# Binding the DNA polymerase V autoproteolytic subunit

This site asks a binder to cover a greasy patch and an exposed strand edge while satisfying the positive and negative charges around them. The target is the autoproteolytic subunit of translesion error-prone DNA polymerase V from Spirochaetales, and the binder is an 81-residue miniprotein. All structures and changes in binding described here are predicted, not measured.

Target sequence: MNELHIPFFLETVSCGFPSPAQDSREDSLDFNALLFKHKANTYCLRCSGDSMKMKGIFSGDILVVDRSLRAKHGDVIVAEVGGSFTVKTLLIKGGKVILHAENPDFSDIHMAQEEELVLFGVVTAVVRSLR

Starting binder: MKTLEEALREEGFEEDEDGDYYLELDDRFYIYADLDEERGVAYVALQLPGGRYPLSILPVDASPERVVEAVERLRERARAQ

The binder's strand 5 pairs with the target backbone at Leu117 and Leu119. Each step mutates the parent, the best design up to that point. Residues are the binder's unless marked as the target's.

## Strands 4 and 5 and helix 2

Step 1. Would p.Tyr43His bind the target more weakly than the parent, or more strongly?

Result: More weakly, the prediction says. On strand 4, Tyr43 rests against target Lys72 and Ile92 and hydrogen-bonds to the backbone of target His73. Histidine touches target Arg70 instead, and the binder settles differently. The shorter ring probably cannot reach the same backbone partner.

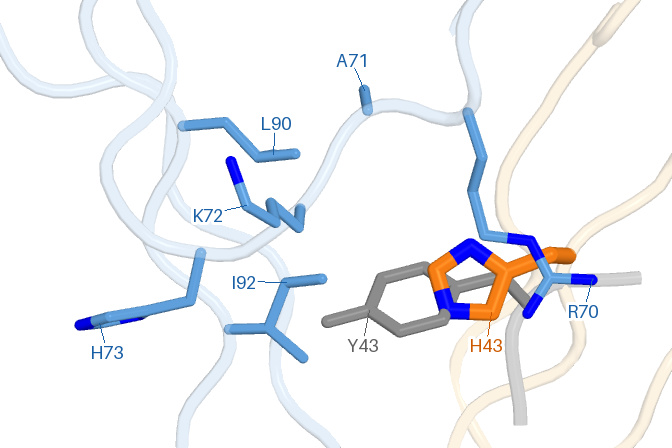
The p.Tyr43His site near target Arg70, Lys72, His73 and Ile92, with the old side chain gray, the new one orange and target residues blue. Only one of the repeated predictions is pictured each time, with dashes for its possible hydrogen bonds; some don't hold up in repeat predictions, and the text doesn't count them.

Step 2. Is p.Leu55Lys/p.Arg73Tyr worth synthesizing for tighter binding?

Result: No, it is predicted to bind far worse. Leu55 on strand 5 shares backbone hydrogen bonding and side-chain contact with target Leu117, while Arg73 on helix 2 forms a salt bridge with target Glu116. The variant has no reliable placement. Burying a lysine could be costly, but the mutations' effects cannot be separated.

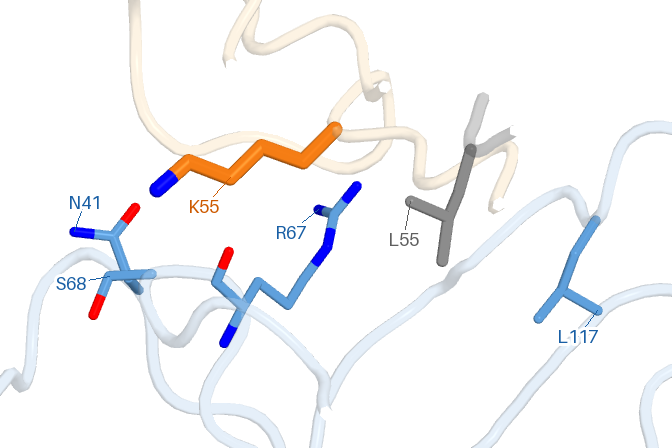
The p.Leu55Lys site near target Arg67, Ser68 and Leu117, with the variant laid onto the parent's pose.

Step 3. Suppose p.Leu74Phe were present. Would the binder be poorer?

Result: Yes, poorer by prediction. Leu74 on helix 2 only grazes target Glu116, whereas phenylalanine presses against it. The binder moves, and Tyr43 loses its hold on target Lys72 and His73. The added bulk may push the binder out of position.

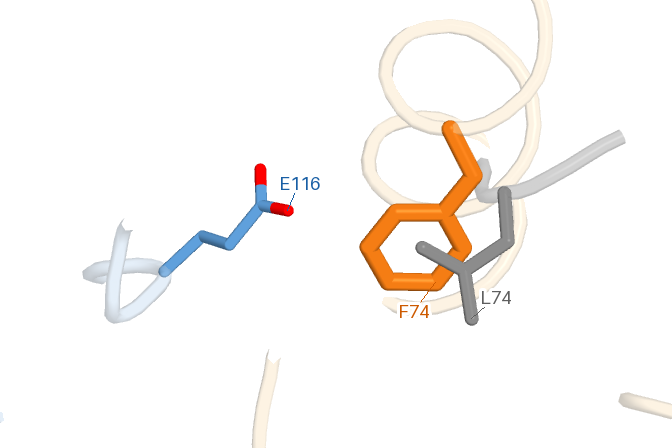
The p.Leu74Phe site beside target Glu116.

Step 4. Would ordering p.Tyr43Glu give a better binder?

Result: No, a much worse one is expected, and no dependable complex emerges. Glutamate removes the ring that lies against target Lys72 and Ile92. Despite the basic residues nearby, this position seems to need tyrosine's shape and hydrogen bond more than a negative charge.

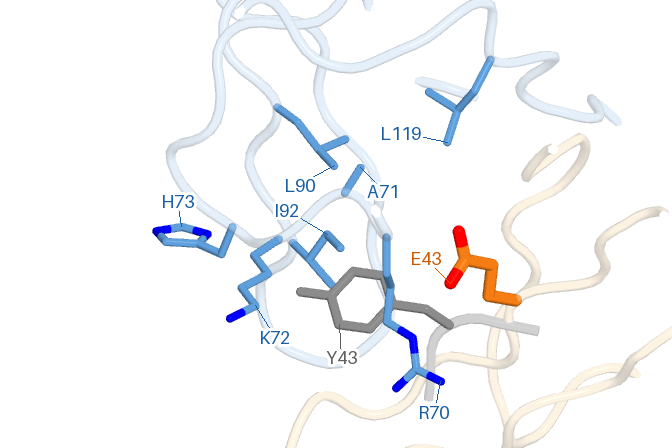
The p.Tyr43Glu site among target Arg70, Lys72, His73 and Ile92.

Step 5. If p.Arg39Asn/p.Ile57Trp were adopted, would it be worth keeping?

Result: No, predicted binding declines sharply. Arg39, in a loop, hydrogen-bonds to target His73 and touches target Ile92. Ile57 on strand 5 nestles against target Ile92 and Val97. The variant's placement is uncertain; asparagine may be too short, tryptophan too large, or both.

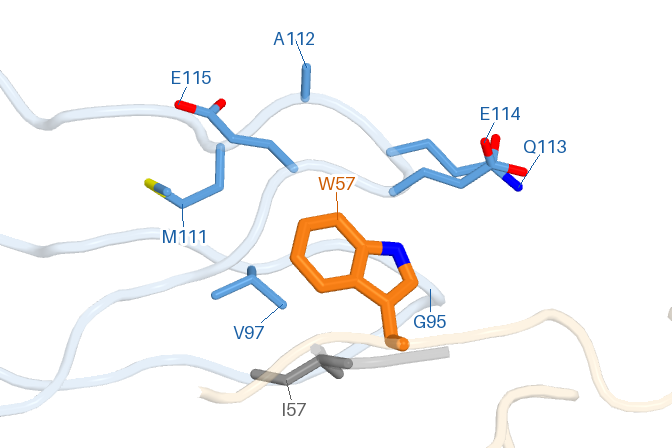
The p.Ile57Trp site near target Gly95, Val97 and Met111 through Glu115.

Step 6. Hypothetically, would p.Leu55Phe make binding worse or better?

Result: Far worse, as modelled. Leucine fits against target Leu117, but with phenylalanine the binder finds no convincing position. Both are hydrophobic, so shape is the likely problem: a rigid ring may crowd the paired strands.

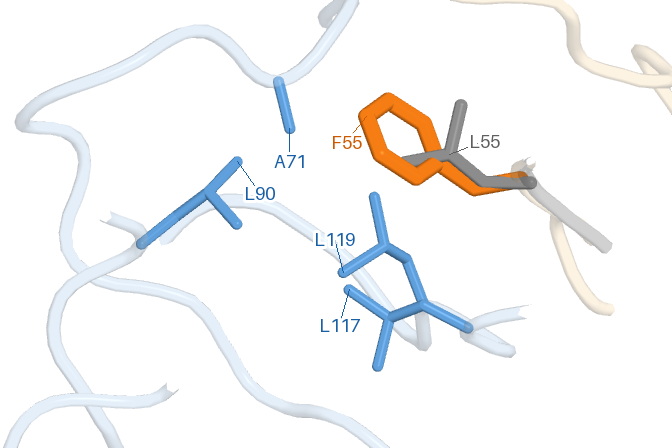
The p.Leu55Phe site among target Ala71, Leu90, Leu117 and Leu119.

## Strand 5 and its surroundings

Step 7. Would p.Ser56Tyr bind more weakly than the parent, or more strongly?

Result: More strongly, by prediction, and it becomes the parent. Ser56 on strand 5 hardly reaches target Glu116. Tyrosine lies along target Glu114, Glu115 and Glu116 and hydrogen-bonds to the last of these. Its ring can cover the glutamates' carbon stems while its hydroxyl suits their polar ends, which plausibly explains the gain. Arg66 also forms a salt bridge with target Glu114, although Arg73 loses its own and Tyr43 leaves target Ile92.

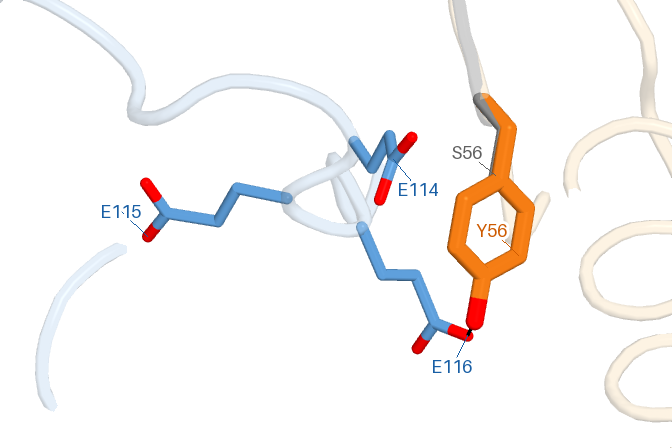
The p.Ser56Tyr site alongside target Glu114, Glu115 and Glu116.

Step 8. Is p.Leu48Asn/p.Gly50Ala worth synthesizing for tighter binding?

Result: Yes, it is predicted to bind better, and both mutations join Tyr56 in the parent. In the loop before strand 5, Leu48 has no lasting target contact, whereas Asn48 meets target Ser68. Ala50 gives up glycine's backbone hydrogen bond to target Arg67, but Pro49 gains one, and Gln47 bonds to target Arg70. Arg77 loses its salt bridge to target Glu116. The loop appears better seated on this polar surface, though neither mutation can be credited alone.

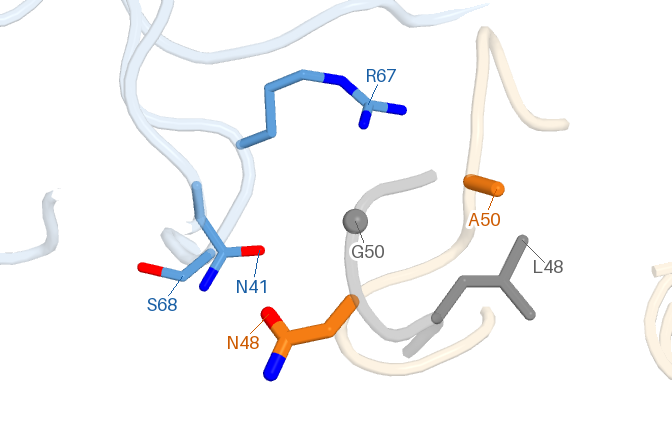
The p.Leu48Asn/p.Gly50Ala sites near target Asn41, Arg67 and Ser68, with the old binder laid onto the new pose.

Step 9. Suppose p.Arg39Ile/p.Tyr43His were present. Would the binder be poorer?

Result: Yes, much poorer in the prediction, with no trustworthy placement. Arg39 and Tyr43 both hydrogen-bond to target His73 in the parent. Isoleucine's side chain cannot do so, and histidine alone already fares worse in step 1. Losing both attachments may release this side of the interface.

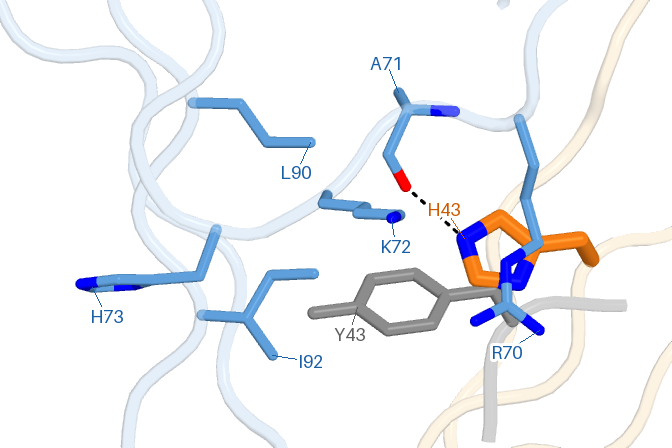
The p.Tyr43His site near target Lys72, His73, Leu90 and Ile92.

Step 10. Would ordering p.Leu58Met give a better binder?

Result: No, a far worse one is predicted. Neither side chain at this strand 5 position stays in touch with the target, so direct contacts do not explain the drop. Elsewhere, Gln47, Asn48 and Pro49 lose contacts with target Ser68 and Arg67. Leucine may help support the binder's own fold.

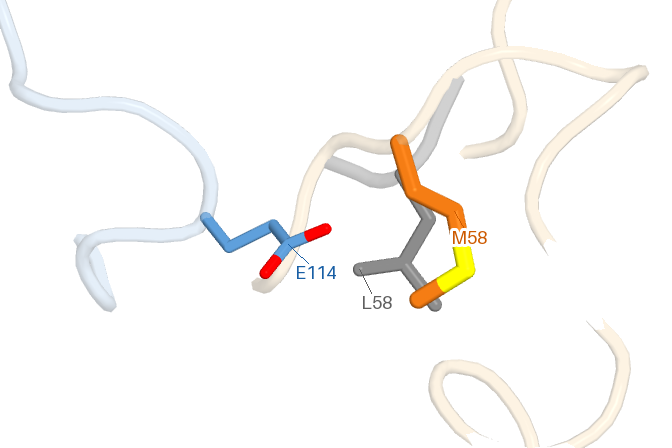
The p.Leu58Met site near target Glu114.

Step 11. If p.Leu55Glu were adopted, would it be worth keeping?

Result: No, computed binding falls steeply. Glutamate loses leucine's backbone pairing and close fit with target Leu117, merely brushing it and target Arg70, Ala71 and Leu119. Contacts from Gln47 and Asn48 go too. A charge is probably hard to accommodate in this mostly nonpolar spot.

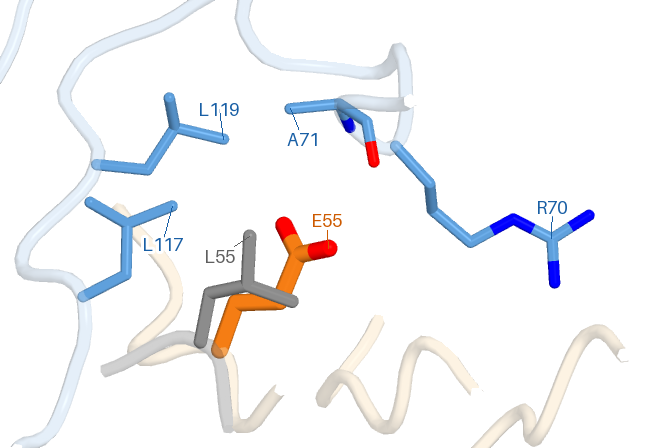
The p.Leu55Glu site among target Arg70, Ala71, Leu117 and Leu119.

Step 12. Hypothetically, would p.Tyr43Phe make binding worse or better?

Result: Much worse, according to the prediction. Phenylalanine touches target Ile92 but loses the contact with target Lys72 and the hydrogen bond to the backbone of target His73. Gln47 and Asn48 also lose contacts. Only the hydroxyl is removed, which suggests that a ring alone is not enough.

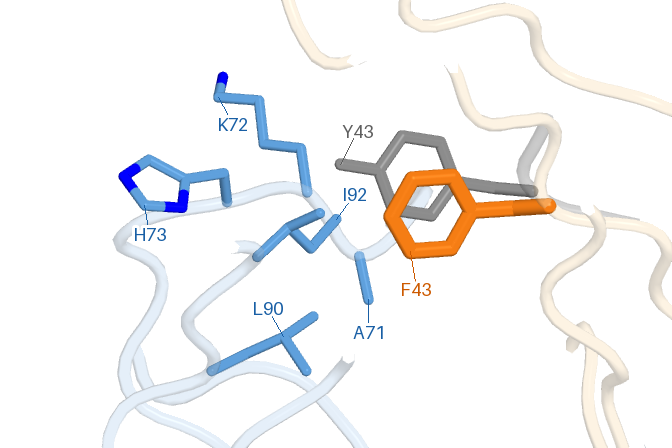
The p.Tyr43Phe site near target Lys72, His73 and Ile92.

## The loops and the charged rim

Step 13. Would p.Gln47Glu/p.Ala50Lys bind more weakly than the parent, or more strongly?

Result: More weakly, as modelled. Gln47 hydrogen-bonds to target Arg70 and the backbone of target Ser68; glutamate forms only a salt bridge with that arginine. Lys50 makes a backbone hydrogen bond to target Arg67, which alanine just skims, but Asn48 leaves target Ser68. Losing the serine contacts may outweigh the gains, though either mutation could be responsible.

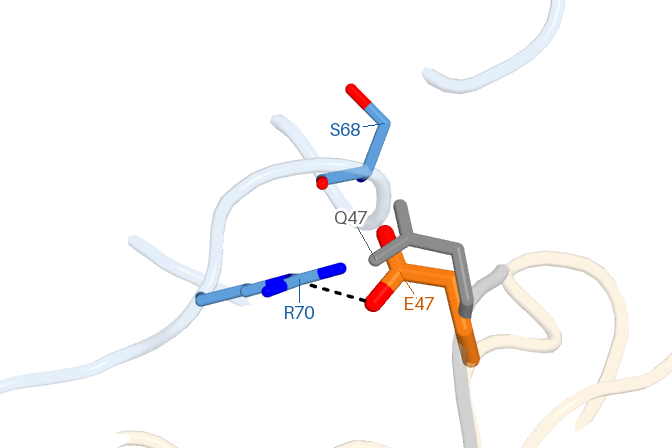
The p.Gln47Glu site beside target Ser68 and Arg70.

Step 14. Is p.Tyr32Glu/p.Arg66Tyr worth synthesizing for tighter binding?

Result: No, it is expected to bind far worse. On strand 3, Glu32 keeps tyrosine's contact with target Arg70 and adds a salt bridge. On helix 2, Tyr66 still touches target Glu114 but bonds to the backbone of target Gln113 instead. These local changes hardly explain the drop, which may reflect Gln47 and Asn48 losing their grip. Neither mutation is isolated.

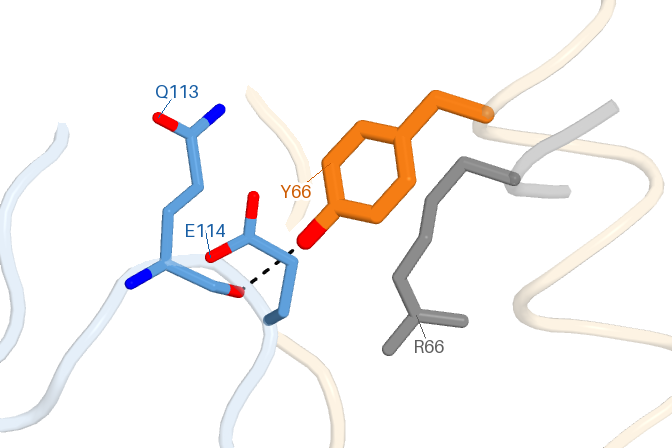
The p.Arg66Tyr site beside target Gln113 and Glu114.

Step 15. Suppose p.Asp34Glu were present. Would the binder be poorer?

Result: Yes, predicted binding is much poorer. Asp34 on strand 3 forms a salt bridge with target Arg70, and the longer glutamate reaches target Lys72 as well. However, Gln47 loses its bond to that arginine, and Asn48 and Pro49 lose contacts. The extra length may disturb the arrangement around target Arg70.

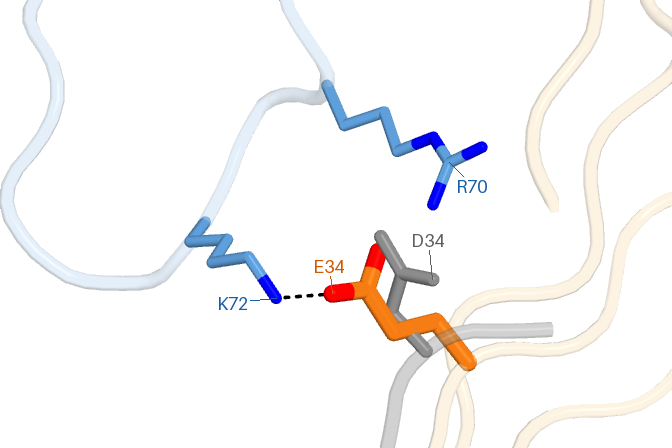
The p.Asp34Glu site beside target Arg70 and Lys72.

Step 16. Would ordering p.Arg39Trp/p.Arg66Asn give a better binder?

Result: No, the prediction is for a far worse one. Trp39 touches target His73 but lacks arginine's hydrogen bond and its reach to target Ile92. Asn66 loses hold of target Glu114, and the binder repositions. Either long, flexible arginine could be the more important loss.

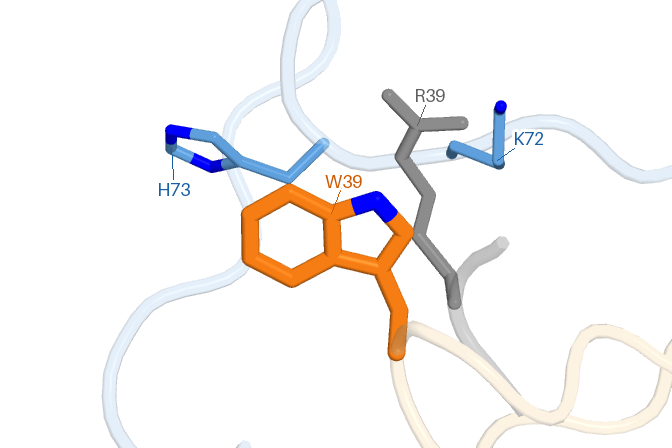
The p.Arg39Trp site near target Lys72 and His73, with the old binder laid onto the new pose.

Step 17. If p.Val41Glu were adopted, would it be worth keeping?

Result: No, modelled binding declines greatly. Val41 on strand 4 sits against target Ile92. Glutamate instead meets target Gly94 and Gly95 and forms a salt bridge with target Lys96. The binder moves, and Arg39 separates from target His73 and Ile92. The new charge pair apparently cannot replace the nonpolar fit.

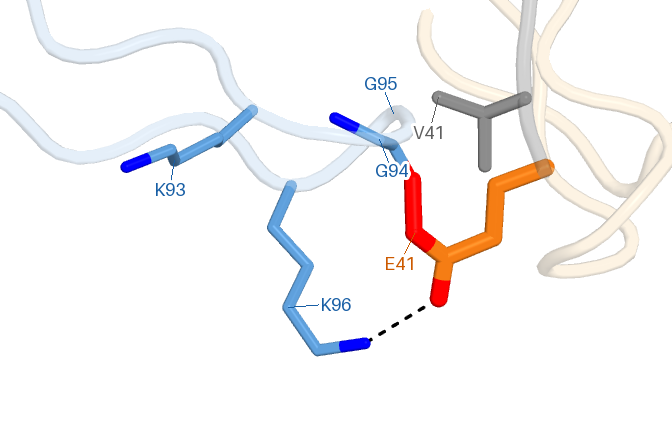
The p.Val41Glu site near target Gly94, Gly95 and Lys96, with the old binder laid onto the new pose.

Step 18. Hypothetically, would p.Gly51Val make binding worse or better?

Result: Far worse, by prediction. Valine keeps glycine's backbone hydrogen bond to target Arg67, and Ala50 gains one, yet Gln47 and Asn48 lose contacts with target Ser68 and Arg70. A branched side chain may prevent a loop shape that glycine allows.

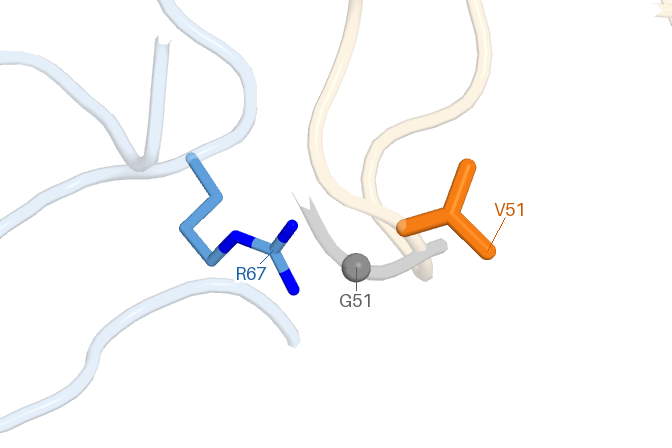
The p.Gly51Val site beside target Arg67.

## What the target asks of a binder

The best design is the step 8 parent, p.Leu48Asn/p.Gly50Ala/p.Ser56Tyr. It is predicted to bind far better than the starting binder, with a confidently modelled interface.

Final binder: MKTLEEALREEGFEEDEDGDYYLELDDRFYIYADLDEERGVAYVALQNPAGRYPLYILPVDASPERVVEAVERLRERARAQ

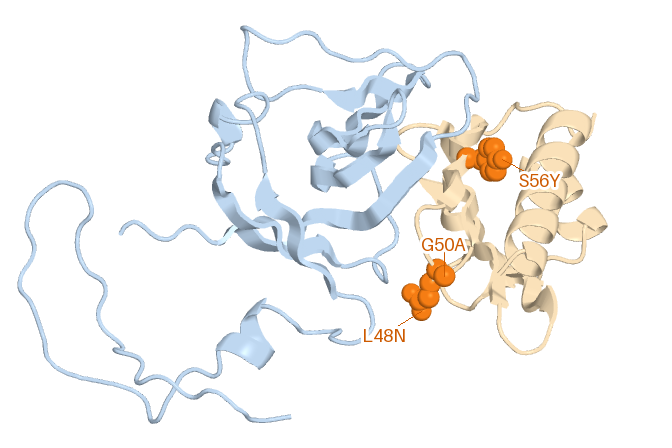
The final complex, with the target pale blue, the binder pale orange and side chains that differ from the start as orange spheres.

The predictions favor a paired strand with modest aliphatic side chains around it. Tyr53 and Leu55 pair with target Leu119 and Leu117, while Val41 and Ile57 cover target Ile92. Tyrosine is preferred at position 43, bonding to the backbone of target His73, and at position 56, along target Glu116.

At the rim, they favor a polar loop carrying Gln47, Asn48 with Ala50, and a flexible Gly51 against target Arg67, Ser68 and Arg70, with the short Asp34 nearby. Arg52 pairs with target Glu80, though it is never varied. Arg39 and Arg66 also contribute contacts but are never mutated alone.

The predictions disfavor glutamate at positions 41, 43 and 55, phenylalanine at 43, 55 and 74, and methionine at 58. They also caution against chasing salt bridges: several variants gain one yet are expected to bind worse, often while the Gln47 and Asn48 contacts slip away.